# Reading the F161 loop: a minibinder on a YceI-like domain

The residue that gives this site its character is a phenylalanine. It sits on a loop of the target in a short run of proline, phenylalanine, leucine, valine and arginine, so greasy surface and charge lie side by side. The target is a lipid/polyisoprenoid-binding YceI-like domain-containing protein from Flavobacteriales, and the binder is a 72-residue minibinder with three helices.

Target sequence: MKKILLLLLFFLQIPLVAQEKKTVTNGIITFEASVPFYEAVEAKNNQVVSVLNTKNGNITFVAMIKDFRFERSLMQDHFNANYMESDKYPKASFKGQIEKFSIDKLNSTPTEYYIKGKINMHGVTRAIRVLANVSKTATNPIIIHSFFTLNTNDFKIEIPFLVRNKISENVNVKLHTEFQ

Starting design: MSEEEKEFVKELEKELEKFRKRYEKRKGKKFNNEEELLFEFLNYLFSLIIEYGPPSPKEIKIFFLLVDYLLR

Here is the predicted structure of the unmutated complex.
């Protein structure tokens, strides 16, 4: 009886262990590069891997290019085979830091932070600094939401000449992650 | 040949070479001959013309100029 009680107390304590690094595998990136009056050019990836270090605000994102889903299958094939070359460049990745991050300053009201770091995509590394809204609920997910623009030329992503007027070079990106 | 047509041919040749390199790397093998390459490239170009919106008469004309040039 006494040893069983000790085992039960041990299992009850496991949920109380705080983690300084938080990982998600269900982060969401959507993007759109639509041009008015043409077919929508947009995709969603809901398998983005992200790690946040709550001690210092270091953050990473990794998105497999083949995990982006388009409504139209031919557009998805073009994206992978001809635009992103996903067999050669399988990932988009980011390593950086949430500037002035302090978990103690977070509350349920989204607060603006800058996230600064380097993105690697299509074999090109670029420094970026984007605005994000960060909040934390009383029940403990840290929510990060960001909207920003990337330019295809900055990553040597060429739009074929036959569709240059149908696909925007300025790509609007939405990022959403919930760290439990 | 007009200057517009010369520039179109130049862009087409660039697109063909990029297509070949990407396709062969993705498939892990070389095209057996130029006819196989051109067939796959034309399928790719046609898919671009129709996928992002209905083709205009100008785009249809450009496609047939490309077919004529490539199959010379």
């Amino acid at each position: 009886m006494k040893k069983i009680l000790l085992l039960l107390l041990f299992f009850l304590q496991i949920p109380l262990v705080a983690q300084e690094k938080k990982t998600v595998t269900n982060g969401i990136i959507t993007f759109e590069a639509s041009v008015p009056f043409y077919e929508a050019v947009e995709a969603k990836n809901n398998q983005v891997v992200s790690v946040l270090n709550t001690k210092n605000g270091n953050i990473t994102f990794v998105a497999m290019i083949k995990d982006f889903r388009f409504e139209r299958s031919l557009m998805q094939d073009h994206f992978n085979a001809n635009y992103m070359e996903s067999d050669k460049y399988p990932k988009a990745s980011f390593k950086g830091q949430i500037e002035k991050f302090s978990i103690d300053k977070l509350n349920s009201t989204p607060t603006e932070y800058y996230i600064k770091g380097k993105i690697n995509m299509h074999g090109v590394t670029r420094a970026i600094r984007v605005l994000a809204n960060v909040s934390k609920t009383a029940t403990n997910p840290i929510i990060i939401h960001s909207f920003f623009t990337l330019n295809t030329n900055d990553f040597k992503i060429e739009i074929p000449f036959l569709v240059r007027n149908k696909i925007s070079e300025n790509v609007n990106v939405k990022l959403h992650t919930e760290f439990q | 040949m007009s200057e517009e047509e010369k520039e179109f041919v130049k862009e087409l040749e660039k697109e063909l070479e990029k297509f070949r390199k990407r396709y062969e790397k993705r498939k892990g093998k070389k095209f057996n001959n130029e006819e196989e390459l051109l067939f796959e490239f034309l399928n790719y170009l046609f898919s671009l013309i129709i996928e992002y919106g209905p083709p205009s008469p100008k785009e249809i004309k450009i496609f047939f100029l490309l077919v004529d040039y490539l199959l010379r």

That phenylalanine is F161. In the starting design, F8 on the binder's helix 1 rests against it and E15 covers its neighbour P160. Further along helix 1, K18, R22 and R26 face the target's acidic residues E158, E85 and D87. Helix 2 and the loop after it, through L48, E51 and Y52, cover H78, M75 and V163.

Nothing here was measured: the structures are modelled, and every verdict on binding comes from a computed judgement of the interface. Each step is compared with the incumbent, the best design so far.

## L48F + E51Y

Together, these two helix 2 substitutions are predicted to impair binding, so the start remains the incumbent. L48 nestles against the target's H78, P160 and V163, while E51 touches R72, L74, M75 and H78 and forms a salt bridge with R72. With F48 and Y51 the model doesn't settle on a pose, so the new contacts are unknown. Both newcomers are bulkier, and crowding is a possible reason.

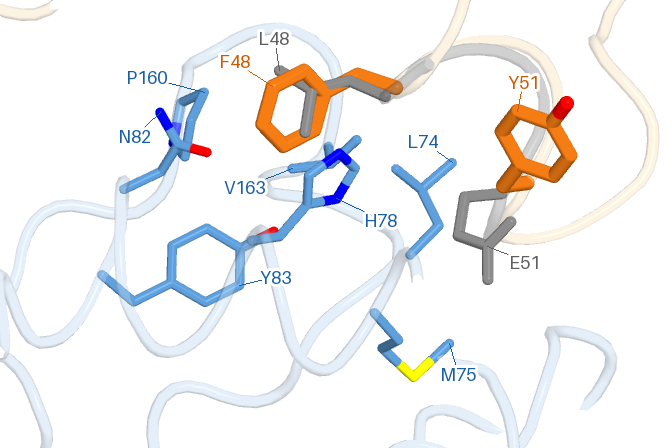
L48F and E51Y near the target's L74, M75, H78, P160 and V163; old side chains are gray, new ones orange and target residues blue. Only one of the repeated predictions is pictured each time, with dashes for its possible hydrogen bonds; the description keeps to bonds found in a majority of the models.

## R26F

Predicted affinity is lower with this single helix 1 substitution, and the incumbent stays. R26 lies against the target's A81 and D87. No reliable placement emerges for F26. A likely reason is charge: arginine is positive beside the acidic D87, and phenylalanine has no charge to offer there.

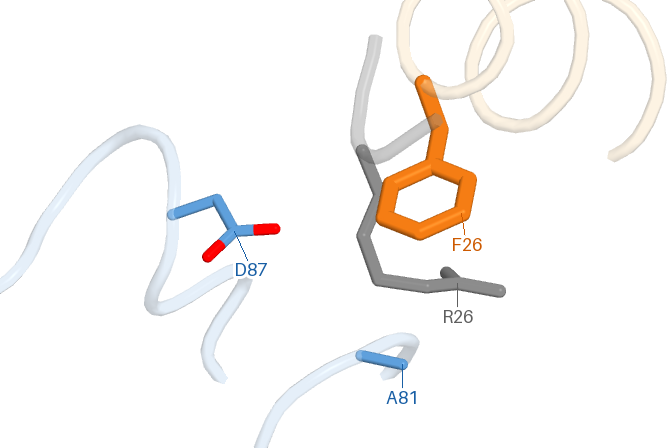
R26F beside the target's A81 and D87.

## E15N + L48N

This pair, one substitution on helix 1 and one on helix 2, is predicted to impair binding; the start is still the incumbent. E15 contacts P160, and L48 fills a patch made by H78, P160 and V163. The modelled pose is uncertain for both asparagines. Putting a polar side chain where leucine met proline and valine may be part of the problem, but the step can't separate the two changes.

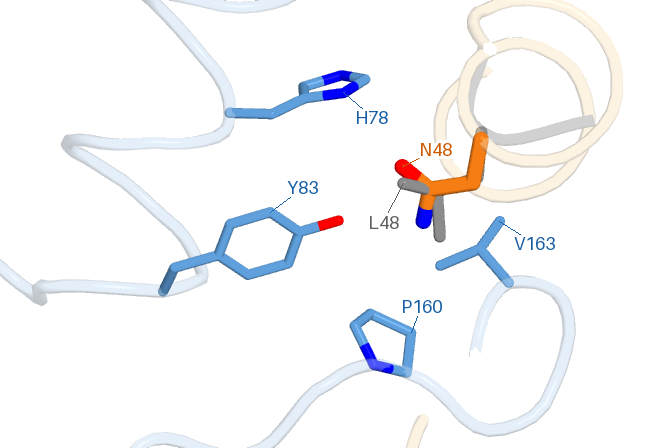
L48N near the target's H78, Y83, P160 and V163.

## E11R + E59P

Predicted affinity drops here too, and the incumbent is unchanged. Both original residues are acids paired with target bases: E11 on helix 1 with R164, and E59 on helix 3 with K166. The model gives no dependable pose for either replacement. R11 would bring positive charge towards a positive residue, which probably doesn't help, though P59 could be equally responsible.

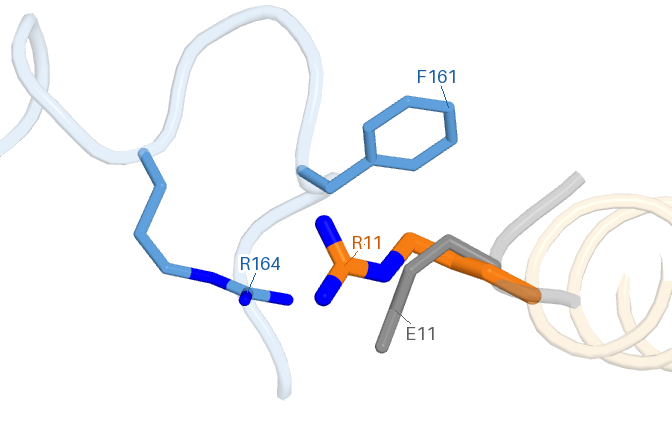
E11R beside the target's F161 and R164.

## R22S + E51V

This combination leaves predicted affinity about where it was, so it isn't carried forward. On helix 1, R22 gives up its contacts with N82 and E85, including a salt bridge to E85; S22 has a side-chain hydrogen bond to the backbone of A81 instead. On helix 2, V51 loses the salt bridge to R72 but still covers L74, M75 and H78, and its own backbone now hydrogen-bonds to R72. Nearby, I49 loses its contact with L162. Valine suits the greasy L74 and M75, which may offset some of what is lost.

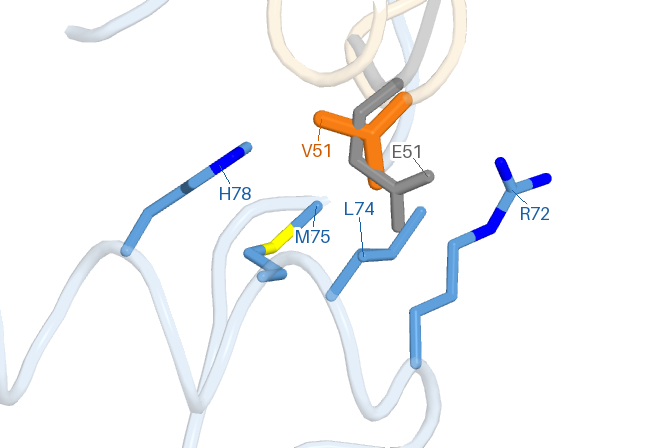
E51V over the target's R72, L74, M75 and H78.

## E51I + Y52F

Predicted binding is again essentially level, and the start remains the incumbent. I51 behaves much like valine did, keeping L74, M75 and H78 and making a backbone hydrogen bond to R72 in place of the salt bridge. In the loop after helix 2, F52 stays against V41, M75, V163, K166 and I167 but loses tyrosine's hydrogen bonds to H78 and Y83. L45 and I49 both let go of L162. The retained aromatic ring may be what limits the damage at 52, though the paired change leaves that open.

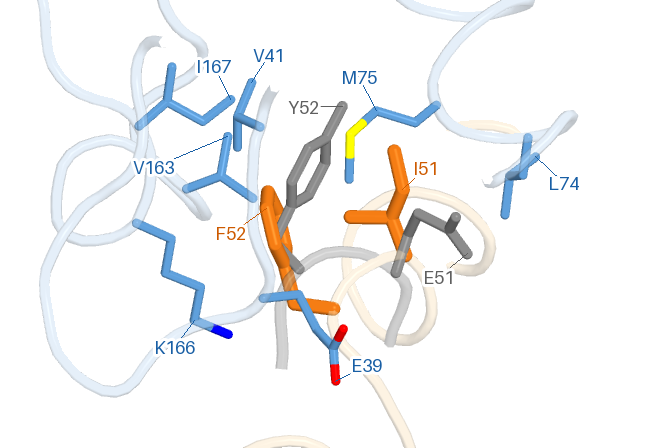
E51I and Y52F near the target's L74, M75, V163, K166 and I167.

## E11A + E59K

With these substitutions on helices 1 and 3, predicted affinity is lower, and the incumbent holds. The same two salt bridges are at stake: E11 with R164, and E59 with K166. Neither new side chain is placed with confidence. K59 would set a positive charge near the positive K166, a plausible cost, but the effect of A11 can't be told apart from it.

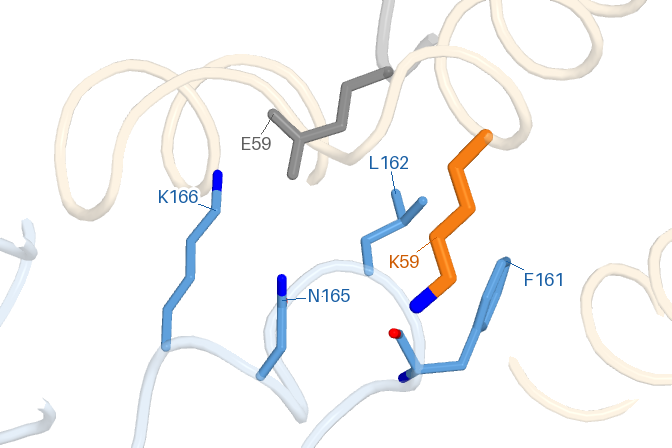
E59K, laid onto the earlier design's pose, near the target's F161, L162, N165 and K166.

## E15P + K18E

This helix 1 pair is predicted to impair binding, leaving the start as the incumbent. E15 touches P160, and K18 forms a salt bridge with E158. The model can't commit to a position for P15 or E18. Swapping lysine for glutamate turns an attraction to E158 into a likely repulsion, although the proline may matter as much.

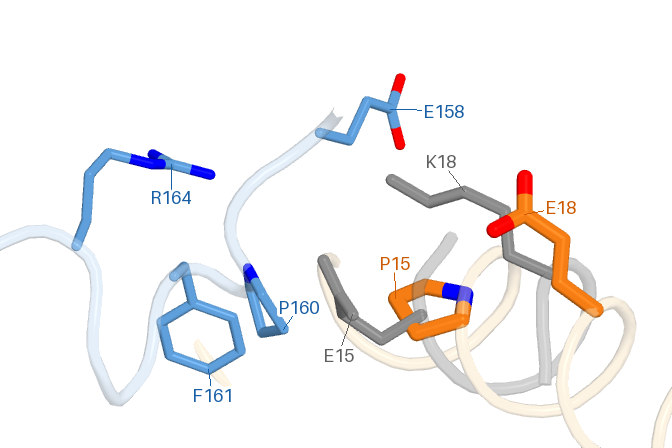
E15P and K18E near the target's E158, P160, F161 and R164.

## E15D + E51V

Predicted affinity is much higher with this pair, which becomes the new incumbent. D15, on helix 1, keeps P160, reaches F161 as well, and makes a side-chain hydrogen bond to F161's backbone. V51 shows the same pattern as before: no salt bridge to R72, but contact with L74, M75 and H78 and a backbone hydrogen bond to R72. Elsewhere, R22 adds a salt bridge with E158 and I50 meets L74. The shorter acid may simply fit better beside the loop. E51V also appeared in a step that made no difference, but its partner there was R22S, so credit can't be assigned to either change.

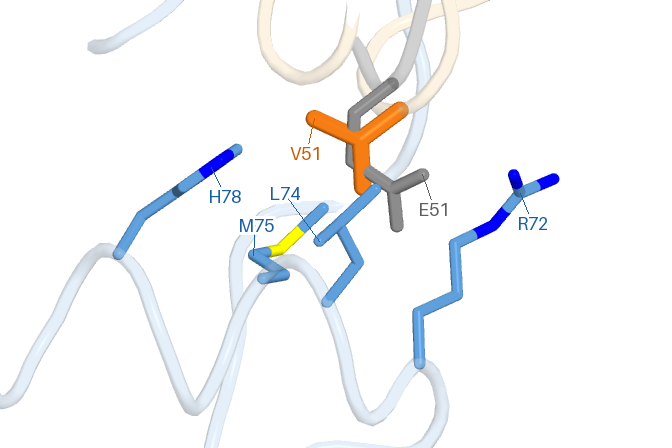
E51V against the target's R72, L74, M75 and H78.

## Y52W

On its own, this loop substitution is predicted to impair binding severely; the design with D15 and V51 stays the incumbent. Oddly, W52 still covers V41, M75, V163 and I167, adds contact with H78, and hydrogen-bonds to both H78 and Y83. It does lose its packing against K166, while Y44 lets go of H78, and S47 and I50 let go of L74. Tryptophan's greater size may disturb these neighbours, but the contacts don't fully explain so large a fall.

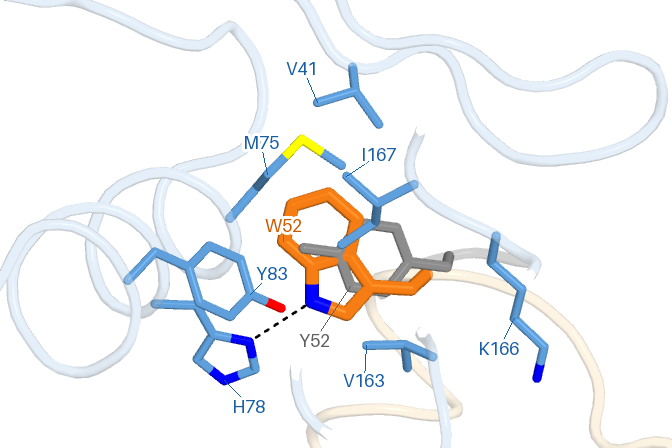
Y52W near the target's V41, M75, H78, Y83, V163, K166 and I167.

## K25R

This lone helix 1 substitution brings a large predicted gain, and it is carried forward as the new incumbent. K25 has no steady contact with the target in the previous design. R25 lies against E85 and K88 and forms salt bridges with both E85 and D87, despite sitting close to the like-charged K88. Arginine's larger charged group probably makes better use of the two acids than lysine does.

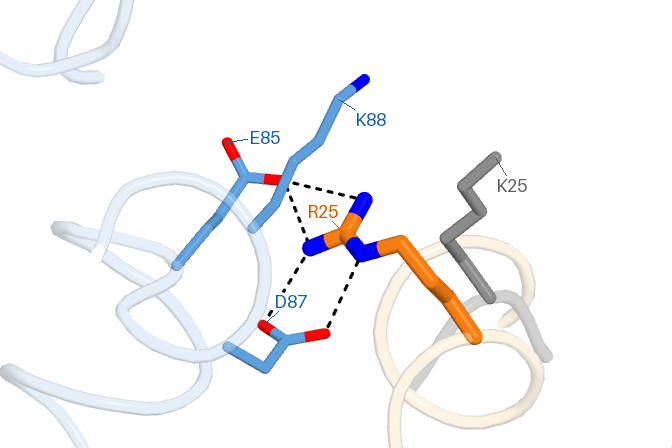
K25R among the target's E85, D87 and K88.

## E11L

Predicted affinity barely moves with this single helix 1 substitution, so the incumbent is kept. E11 touches F161 and forms a salt bridge with R164. L11 keeps the first contact and loses the second. A greasy side chain is at home beside phenylalanine, which may make up for the missing charge pair.

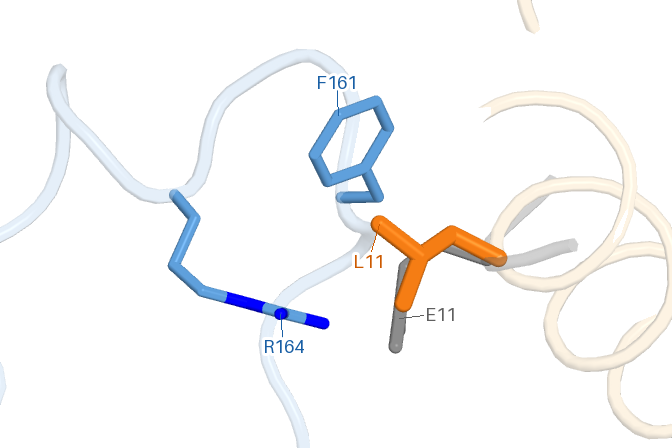
E11L beside the target's F161 and R164.

## F8N + L12A

Together, these helix 1 substitutions are predicted to improve binding, and the design carrying them becomes the incumbent. F8 sits directly on F161, and N8 still does. L12 has only a marginal contact with F161, whereas A12 rests against it properly. Smaller side chains may let the helix sit more comfortably against the ring, but the two changes arrive together and can't be ranked.

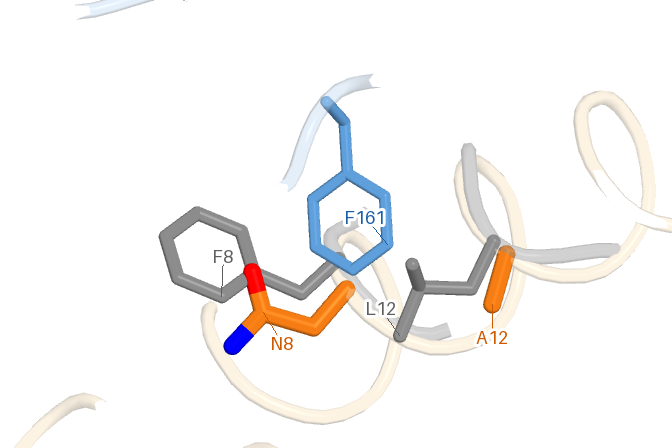
F8N and L12A around the target's F161.

## R25H + R26Y

Predicted affinity falls steeply, and the incumbent stands. H25 keeps only K88, losing R25's salt bridges to E85 and D87. Y26 still touches D87 but gives up A81, along with the side-chain hydrogen bond that R26 made to A81's backbone. R22 also loses its salt bridge with E158. Less positive charge facing the acids is the probable reason, shared between the two positions.

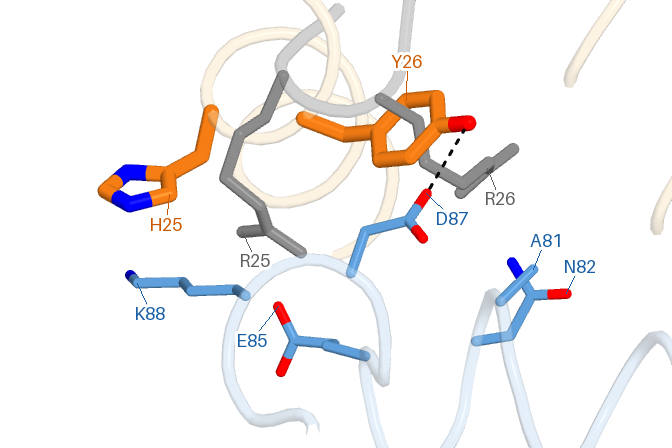
R25H and R26Y near the target's A81, N82, E85, D87 and K88.

## A12V + D15F

This helix 1 pair is predicted to impair binding, so it is not adopted. V12 still touches F161. F15 stays on P160 but loses the side-chain hydrogen bond to F161's backbone, a bond phenylalanine cannot make. Y52 picks up H78, while R25 loses its packing on E85 and I50 loses L74. The missing hydrogen bond is a reasonable suspect, with the larger V12 not excluded.

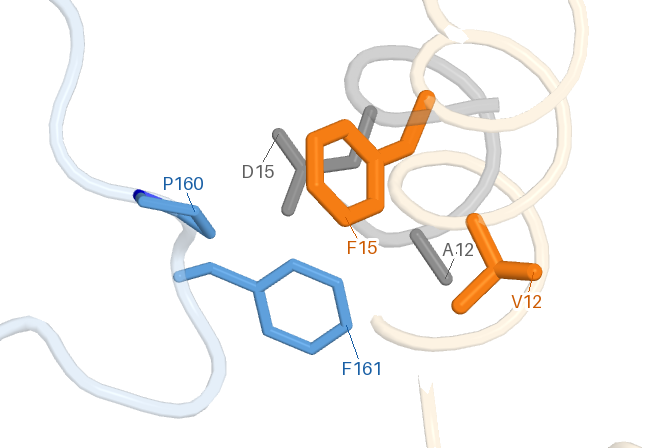
A12V and D15F near the target's P160 and F161.

## The best design overall

The overall best is the start carrying F8N, L12A, E15D, K25R and E51V, with predicted affinity far above that of the start.

Final design: MSEEEKENVKEAEKDLEKFRKRYERRKGKKFNNEEELLFEFLNYLFSLIIVYGPPSPKEIKIFFLLVDYLLR

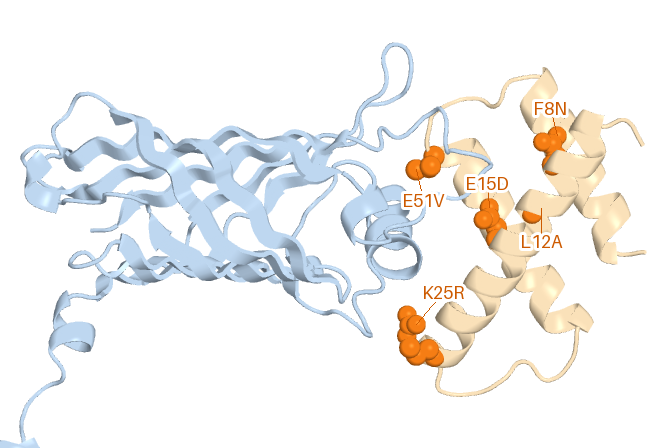
The whole final complex, with the target in pale blue, the binder in pale orange and the side chains that differ from the start as orange spheres.

## What this target wants from a binder

Around F161 and P160, the predictions favor a close-fitting helix 1 with modest side chains: N8, A12 and D15. Aspartate at 15 looks best, but every change there came with a partner, so that preference is provisional. Position 11 is more forgiving, since leucine alone does about as well as glutamate.

Facing E85, D87 and E158, the binder needs positive charge. Arginine at 25 has the clearest support, because K25R was tried alone. R26 is also worth keeping, as R26F alone lowers predicted affinity. R22 and K18 fit the same pattern, with weaker evidence.

On helix 2, leucine at 48 suits H78, P160 and V163; phenylalanine and asparagine both appear only in losing pairs. Position 51 accepts valine or isoleucine over L74, M75 and H78, so the salt bridge to R72 seems dispensable. At 52, keep tyrosine: tryptophan alone is strongly disfavored, while phenylalanine has been seen only alongside E51I, with no net change.

Near K166, glutamate at 59 is the sensible default, though its replacements were never tested alone. Above all, the predictions advise against positive charge near R164 and K166, negative charge near E158, and extra bulk where the helices already fit closely.